Substitutions in a minibinder against a JAB domain-containing protein

The target is a JAB domain-containing protein from Bacillales: MTTLYLTETAWSQIRRAVGHYPELETGGILLGYKQDANSWIITFASEPGPNALRMQHSILFDDNYLHRIIKRKTRPNSKIQYIGDWHSHTMPRLTPSRTDKNTFVQKSNQNEYRSNSPIMLIVGYNRQKQLMARGYFLEKGIRSFSKIEVQTSQAAQ

The starting minibinder is: MPVELDIISPKELREALKKNGVKDESEVLVRVSGFGDEPTDEDIKQLAEFIKEKFGLDLKLRRVE

Structure prediction before any mutation:
Amino acid sequence: MTTLYLTETAWSQIRRAVGHYPELETGGILLGYKQDANSWIITFASEPGPNALRMQHSILFDDNYLHRIIKRKTRPNSKIQYIGDWHSHTMPRLTPSRTDKNTFVQKSNQNEYRSNSPIMLIVGYNRQKQLMARGYFLEKGIRSFSKIEVQTSQAAQ
Amino acid sequence: MPVELDIISPKELREALKKNGVKDESEVLVRVSGFGDEPTDEDIKQLAEFIKEKFGLDLKLRRVE
Repeated sequence: MTTLYLTETAWSQIRRAVGHYPELETGGILLGYKQDANSWIITFASEPGPNALRMQHSILFDDNYLHRIIKRKTRPNSKIQYIGDWHSHTMPRLTPSRTDKNTFVQKSNQNEYRSNSPIMLIVGYNRQKQLMARGYFLEKGIRSFSKIEVQTSQAAQ
Repeated sequence: MPVELDIISPKELREALKKNGVKDESEVLVRVSGFGDEPTDEDIKQLAEFIKEKFGLDLKLRRVE
């Protein structure tokens, strides 16, 4: 069983970004760490950058912006690293398209986006207007996480 | 004669247009390879508007099926 965790902060970043562009695809990079063989933790989710192009069914990221985020927010020996990407779908379907799969694999081969087990998070509203998510990771092909869990904040306590 | 472009990012878009000698009113077939579902004709129209706004080129875009 493989579990993808998000901090409340990371989930809020995604929810806010999707909420600003409800009829367009948006996305960004994910920072965090692989906790063990069966779990990953997302601690930060970016927007796609000021030069990104958001379209109804596609999103093109601003790579220069994203590379600067990685350099600014991670260090070679730190726990938090680039671990993958997220994007939204404007339709309820959260399975990756052929284009998603190709881009996911292509990015995993780039030095600036290198990760041992990169992930792809796809989000979108269901018919009840609830924001849903499905997660995937790359280990000898694209595999699905068994579970996605948002960690409950303790800030109000 | 249409030019075919594979578009992954806005940065690559500028370089691809330049390298292929694309001019105003050029006919360009595009394959959009970012994240998302399969692009629609509406997405291609949005891309054409982006190119006109950012690069000043008025292109006749069509998607590669």

All structures and binding outcomes described here are computed predictions, not measurements.

The first mutant, binder D43A, is predicted to bind more loosely than the starting design, which remains the baseline. In the second helix, D43 rests against target M55 and H57 and hydrogen-bonds to the backbone of target Q56 and H57. An alanine side chain cannot accept hydrogen bonds, which may explain why the mutant has no reliable placement.

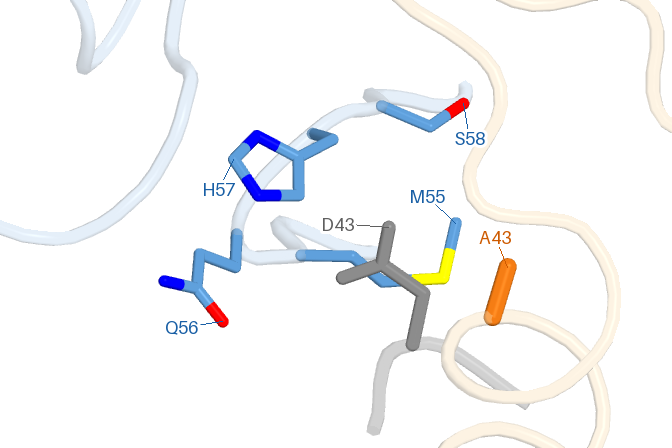
Binder D43A beside target M55, Q56, H57 and S58, with the old side chain gray, the new one orange and target residues blue. The close-ups each come from a single predicted structure, whose polar contacts are dashed; the text goes by what most predictions agree on, which may be fewer bonds.

In the model, P10V, K11S and F35W together appear to boost binding greatly, and become the baseline. In the first helix, V10 gains a backbone hydrogen bond with target F61, and S11 bonds to target D62, D63 and N64, where lysine only grazed N64. Loop residue W35 keeps phenylalanine's pocket around target F61, H87 and M120, also reaching target F104 and donating a hydrogen bond to D85. The three contributions cannot be separated.

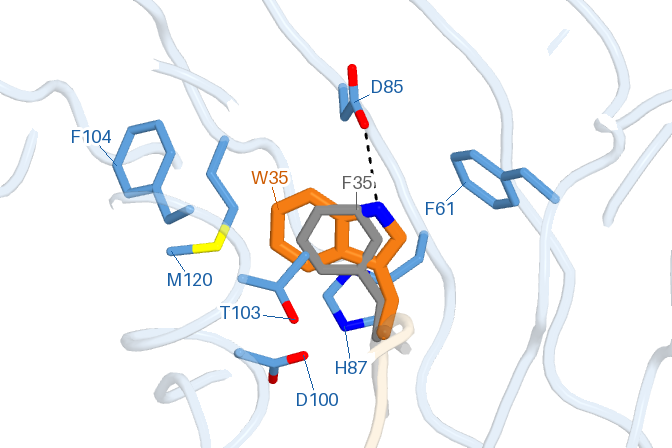
F35W among target F61, D85, H87, F104 and M120.

With I8P introduced, predicted affinity rises, and the substitution is carried forward. This loop position gives up packing against target Q106 and only brushes target L60, while binder D37 and D43 gain contacts with target S58 and H57, respectively. Proline may help indirectly by restricting the loop.

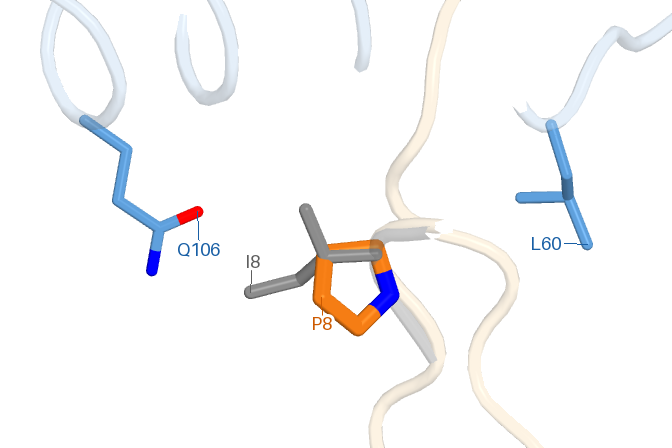
I8P with target L60 and Q106.

V32N is expected to bind far more loosely than the baseline. The loop residue trades packing against target L60 for a hydrogen bond to target N102, and binder S33 loses its bond to target T103. The polar contact seems a poor replacement for covering a leucine.

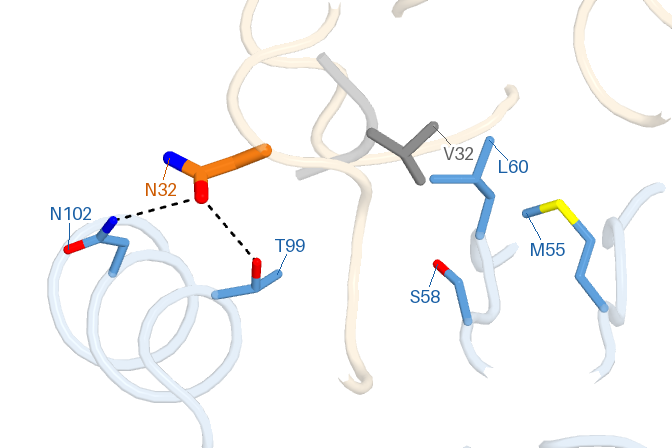
V32N near target L60, T99 and N102.

S9N, G36H and F50S appear to compromise modelled binding. The binder shifts, and its H36 lies against target F61, D85 and H87, previously contacted by binder W35. N9 exchanges serine's bond to target D63 for contact with target N51, and the small S50 loses the packing against target L53.

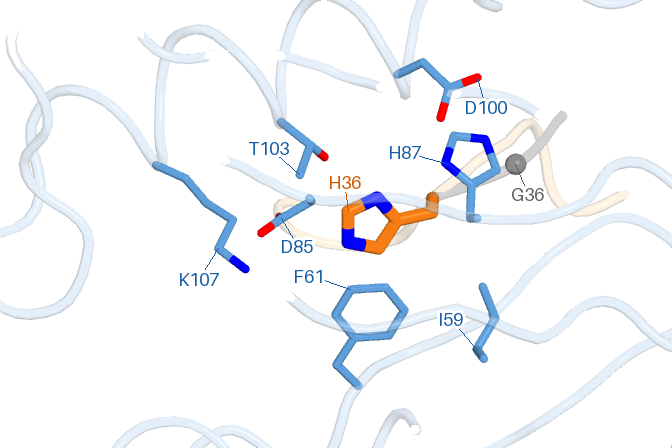
G36H among target I59, F61, D85 and H87.

With I7W, predicted affinity falls sharply. Both loop side chains lie against target L60, but binder V10, S11 and V32 lose packing contacts, suggesting that the bulky indole displaces its neighbours.

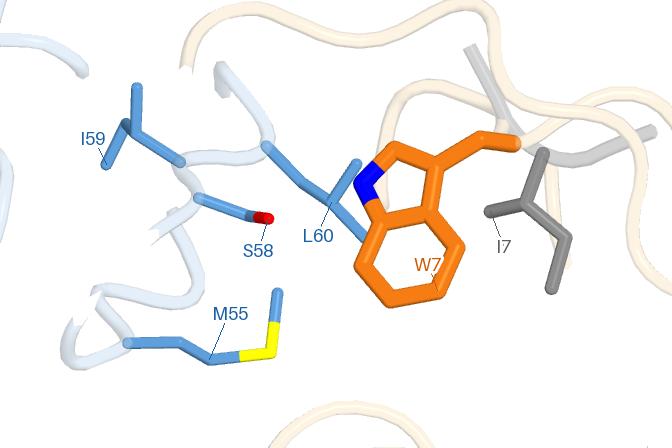
I7W near target M55, S58, I59 and L60.

D43M is predicted to be a far looser binder than the baseline, and cannot be placed with confidence. Methionine, like alanine, lacks the carboxylate that bonds to the backbone of target Q56 and H57. Added hydrophobic bulk apparently does not compensate.

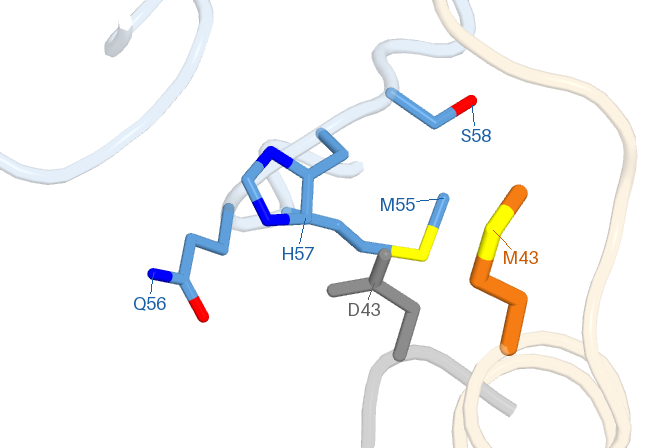
D43M beside target M55, Q56, H57 and S58.

In the calculation, D37E appears neutral for binding and is not retained. Either acidic loop residue forms a salt bridge with target R93 and backbone hydrogen bonds to target H57 and S58, so the extra length seems to matter little.

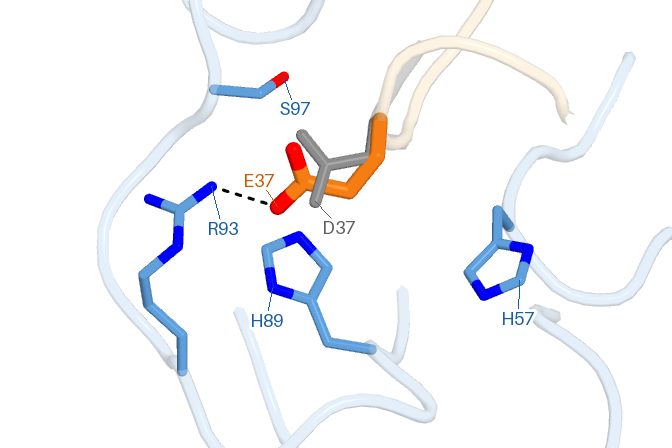
D37E with target H57, H89, R93 and S97.

With P8Q and G36S introduced, computed affinity rises, and this mutant becomes the baseline. Where proline made little contact, Q8 pairs its backbone with target F61, lies against target T99 and T103, and hydrogen-bonds to target D100. S36 replaces glycine's bonds to target S97 and D100 with bonds to target E25, H57 and R93. The binder also shifts, moving W35 out of its pocket onto target M55, H57 and S58. The gain may therefore reflect the whole rearrangement as well as the new polar groups.

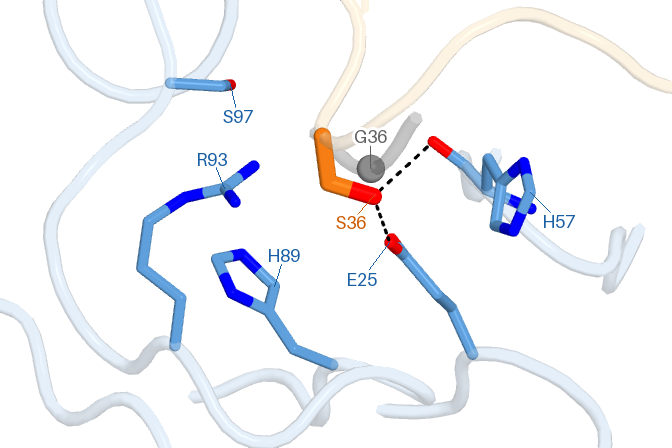
G36S near target E25, H57, H89 and R93, with the old binder laid onto the new pose.

The S11Y, W35Y and S36T mutant is expected to bind far more loosely. Y35 enters the pocket and bonds to target D85, but in this shifted pose Y11 lacks serine's bonds to target D63, and T36 leaves target E25 and H57 for S58, S97 and D100. Binder Q8 also loses its hydrogen bonds. Filling the pocket seems insufficient to offset these losses.

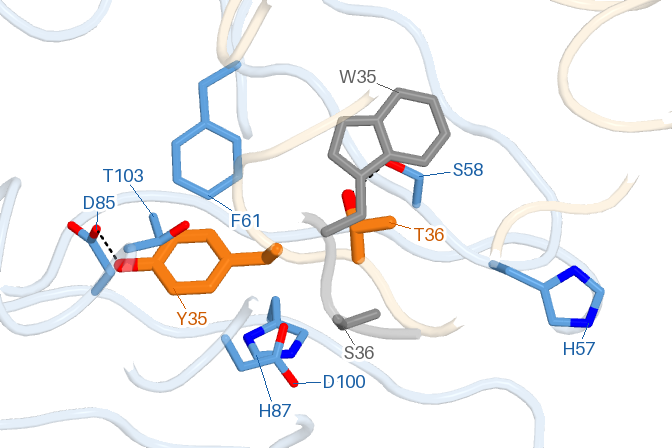
W35Y and S36T near target S58, F61, D85 and D100, with the old binder laid onto the new pose.

Q8E, W35F and D37E appear to weaken binding in the model. E8 puts a negative charge beside target D100, where glutamine formed a hydrogen bond, and the smaller F35 loses target M55. Repulsion and reduced packing plausibly outweigh the salt bridge that E37 gains with target R93.

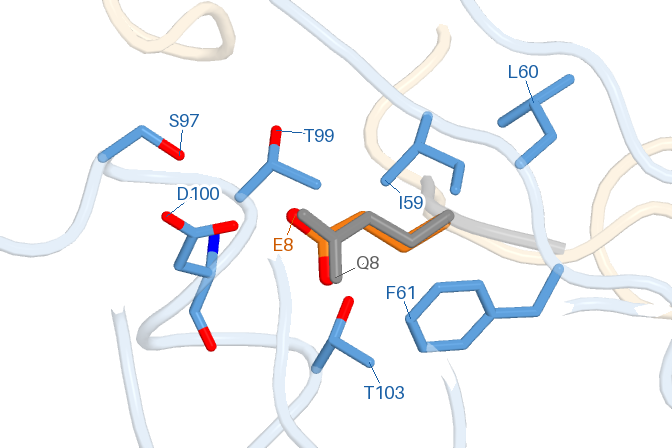
Q8E beside target F61, T99, D100 and T103.

With I7R and F50V, predicted affinity drops steeply, and no dependable pose emerges. In the baseline, I7 covers target L60, while F50, in the second helix, covers target N51 and L53. Either a charge at the first site or a shorter side chain at the second could disrupt this packing.

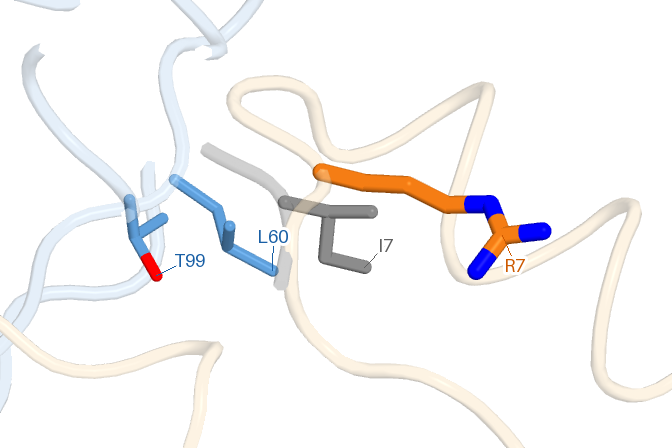
I7R near target L60 and T99.

Q8Y with V10N is modelled as binding far more loosely. Both positions keep their backbone bonds with target F61, but Y8 reaches target K107 and Q110 in place of T99 and D100. Binder S11, L13 and G34 also lose contacts, so backbone pairing alone seems inadequate.

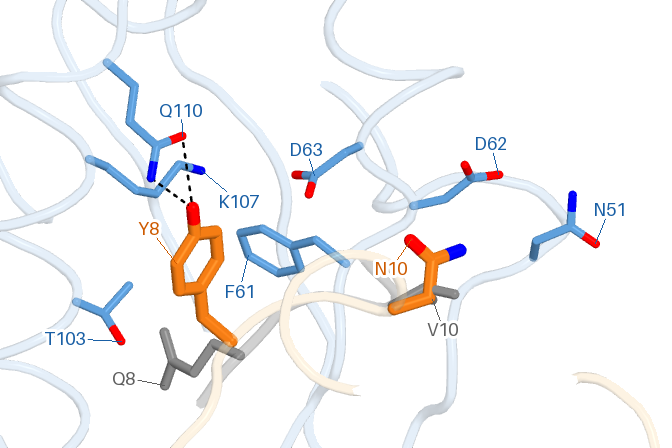
Q8Y and V10N near target F61, D63, K107 and Q110.

I7R, S9Y and S11N appear to compromise predicted binding severely, leaving the pose uncertain. They replace the isoleucine against target L60 and both small serines at target D63. I7R is shared with another poorly placed mutant, but neither isolates its effect.

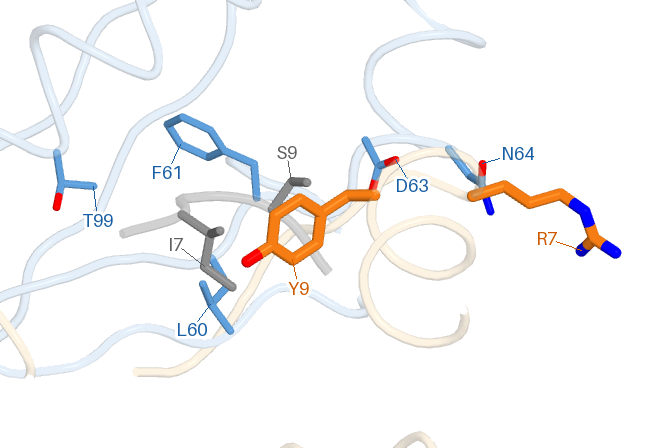
I7R and S9Y near target L60, F61 and D63, with the mutant laid onto the earlier pose.

With D6G, E12L and F50K introduced, computed affinity falls greatly, and the binder has no reliable placement. Glycine removes a loop side chain that bonds to target T99 and N102, and lysine replaces the ring against target L53. E12 only grazes target Q106, so its replacement may matter less.

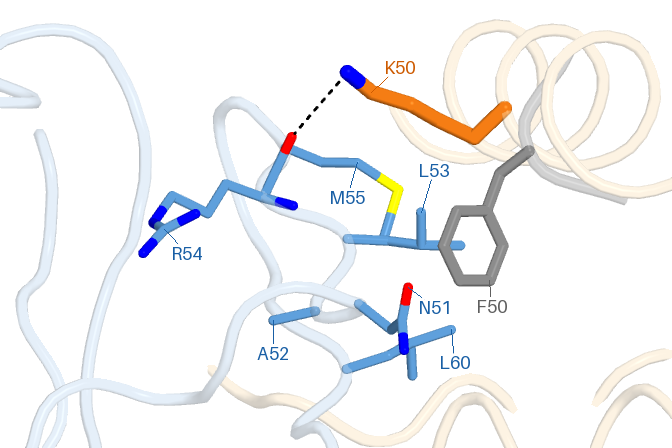
F50K beside target N51, A52 and L53.

The Q8V, S36Q and T40L mutant is predicted to bind far more loosely. In a shifted pose, V8 lacks glutamine's bonds to target F61 and D100, and the longer Q36 leaves target E25 and H57 for I59, F61 and H87. In the loop, L40 packs more fully against target H57 than threonine did, apparently without making up the difference.

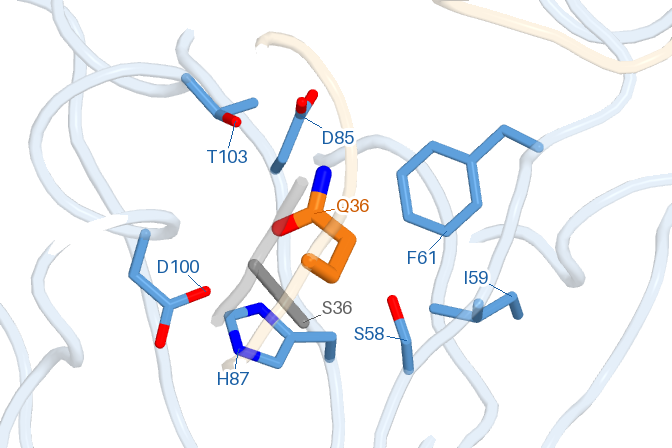
S36Q near target S58, I59, F61 and H87, with the old binder laid onto the new pose.

In the model, Q8S, W35E and E38Q appear to impair binding greatly. The binder shifts, S8 lacks the bond to target D100, and loop residue Q38 loses target H57. E35 hydrogen-bonds to target H57, T90 and M91, but sits near target E25, which probably repels it.

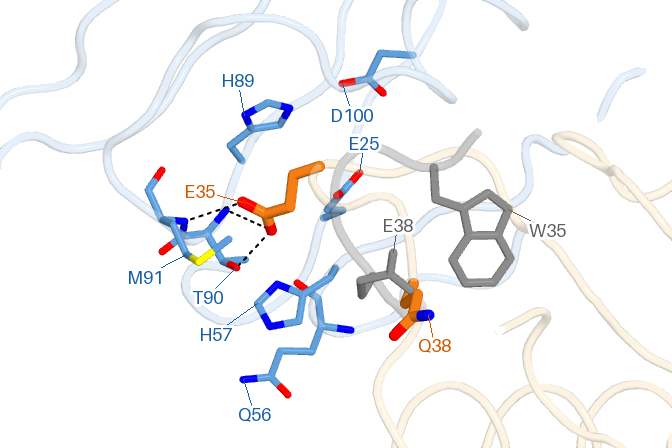
W35E and E38Q near target E25, H57, T90 and M91, with the old binder laid onto the new pose.

With F50M alone, predicted affinity falls sharply. Methionine still touches target L53 but not N51, and binder Q8 and L13 lose packing elsewhere. A broad, rigid ring may brace this surface better than a flexible chain.

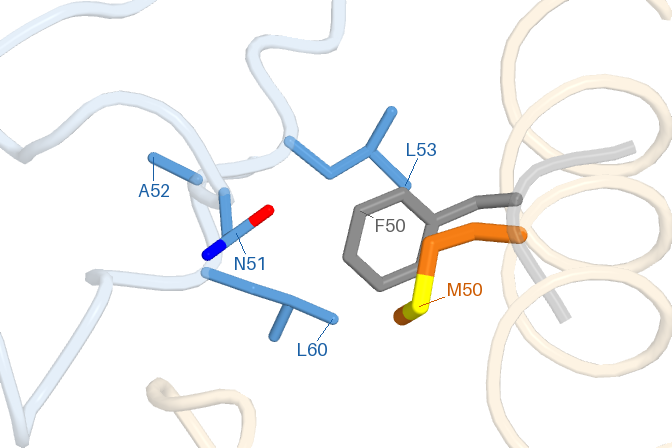
F50M beside target N51, A52, L53 and L60.

E38D with L47R is expected to bind far more loosely, and yields no trustworthy pose. E38 bonds to target H57 through its backbone, and L47, in the second helix, only skims target L53, M55 and L60. These contacts do not explain the size of the loss, although arginine may be ill suited to such nonpolar surroundings.

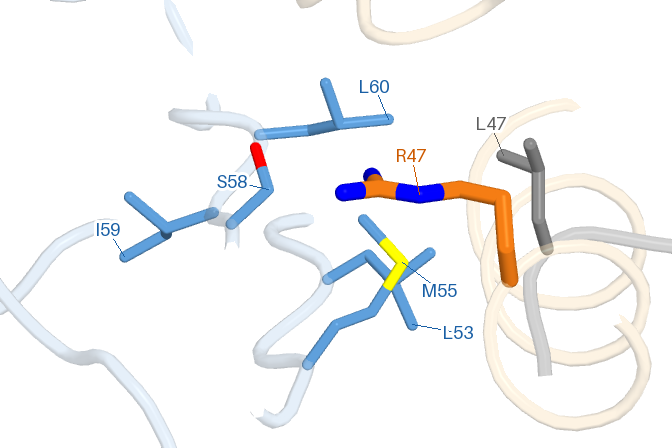
L47R near target L53, M55 and L60, with the mutant laid onto the earlier pose.

The best design is the baseline established by P8Q and G36S. It differs from the start by I8Q, P10V, K11S, F35W and G36S, and is predicted to bind far better: MPVELDIQSVSELREALKKNGVKDESEVLVRVSGWSDEPTDEDIKQLAEFIKEKFGLDLKLRRVE

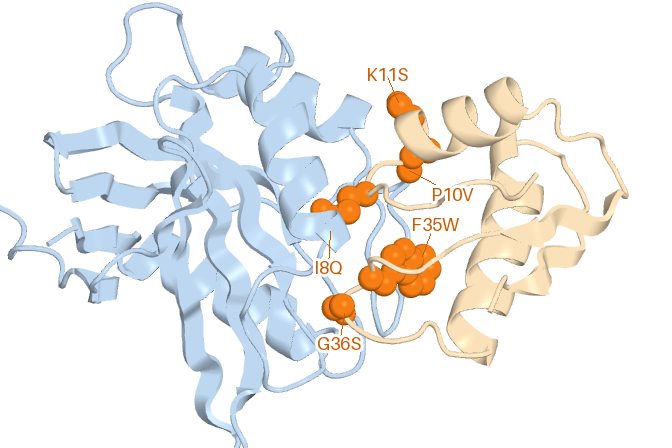
The final complex, with the target pale blue, the binder pale orange and side chains that differ from the start as orange spheres.

Overall, the predictions favor a binder that follows the target segment from N51 to D63, matching its exposed backbone with hydrogen bonds and its leucines with nonpolar side chains. Single substitutions give the clearest support for aspartate at binder position 43, facing the backbone of target Q56 and H57, isoleucine at 7 against target L60, and phenylalanine at 50 against target N51 and L53. Valine is also preferred to asparagine at 32 in the earlier pose.

Combined substitutions support, less directly, a neutral amide at binder position 8 beside target D100, valine at 10 with its backbone paired to target F61, small hydroxyl side chains at 11 and 36 for target D63 and E25, respectively, and tryptophan at 35 over target M55, H57 and S58. The predictions disfavor extra bulk at binder position 7, nonpolar replacements at 43, and combinations that put charges against target L53 or L60 or acidic side chains beside target E25 or D100.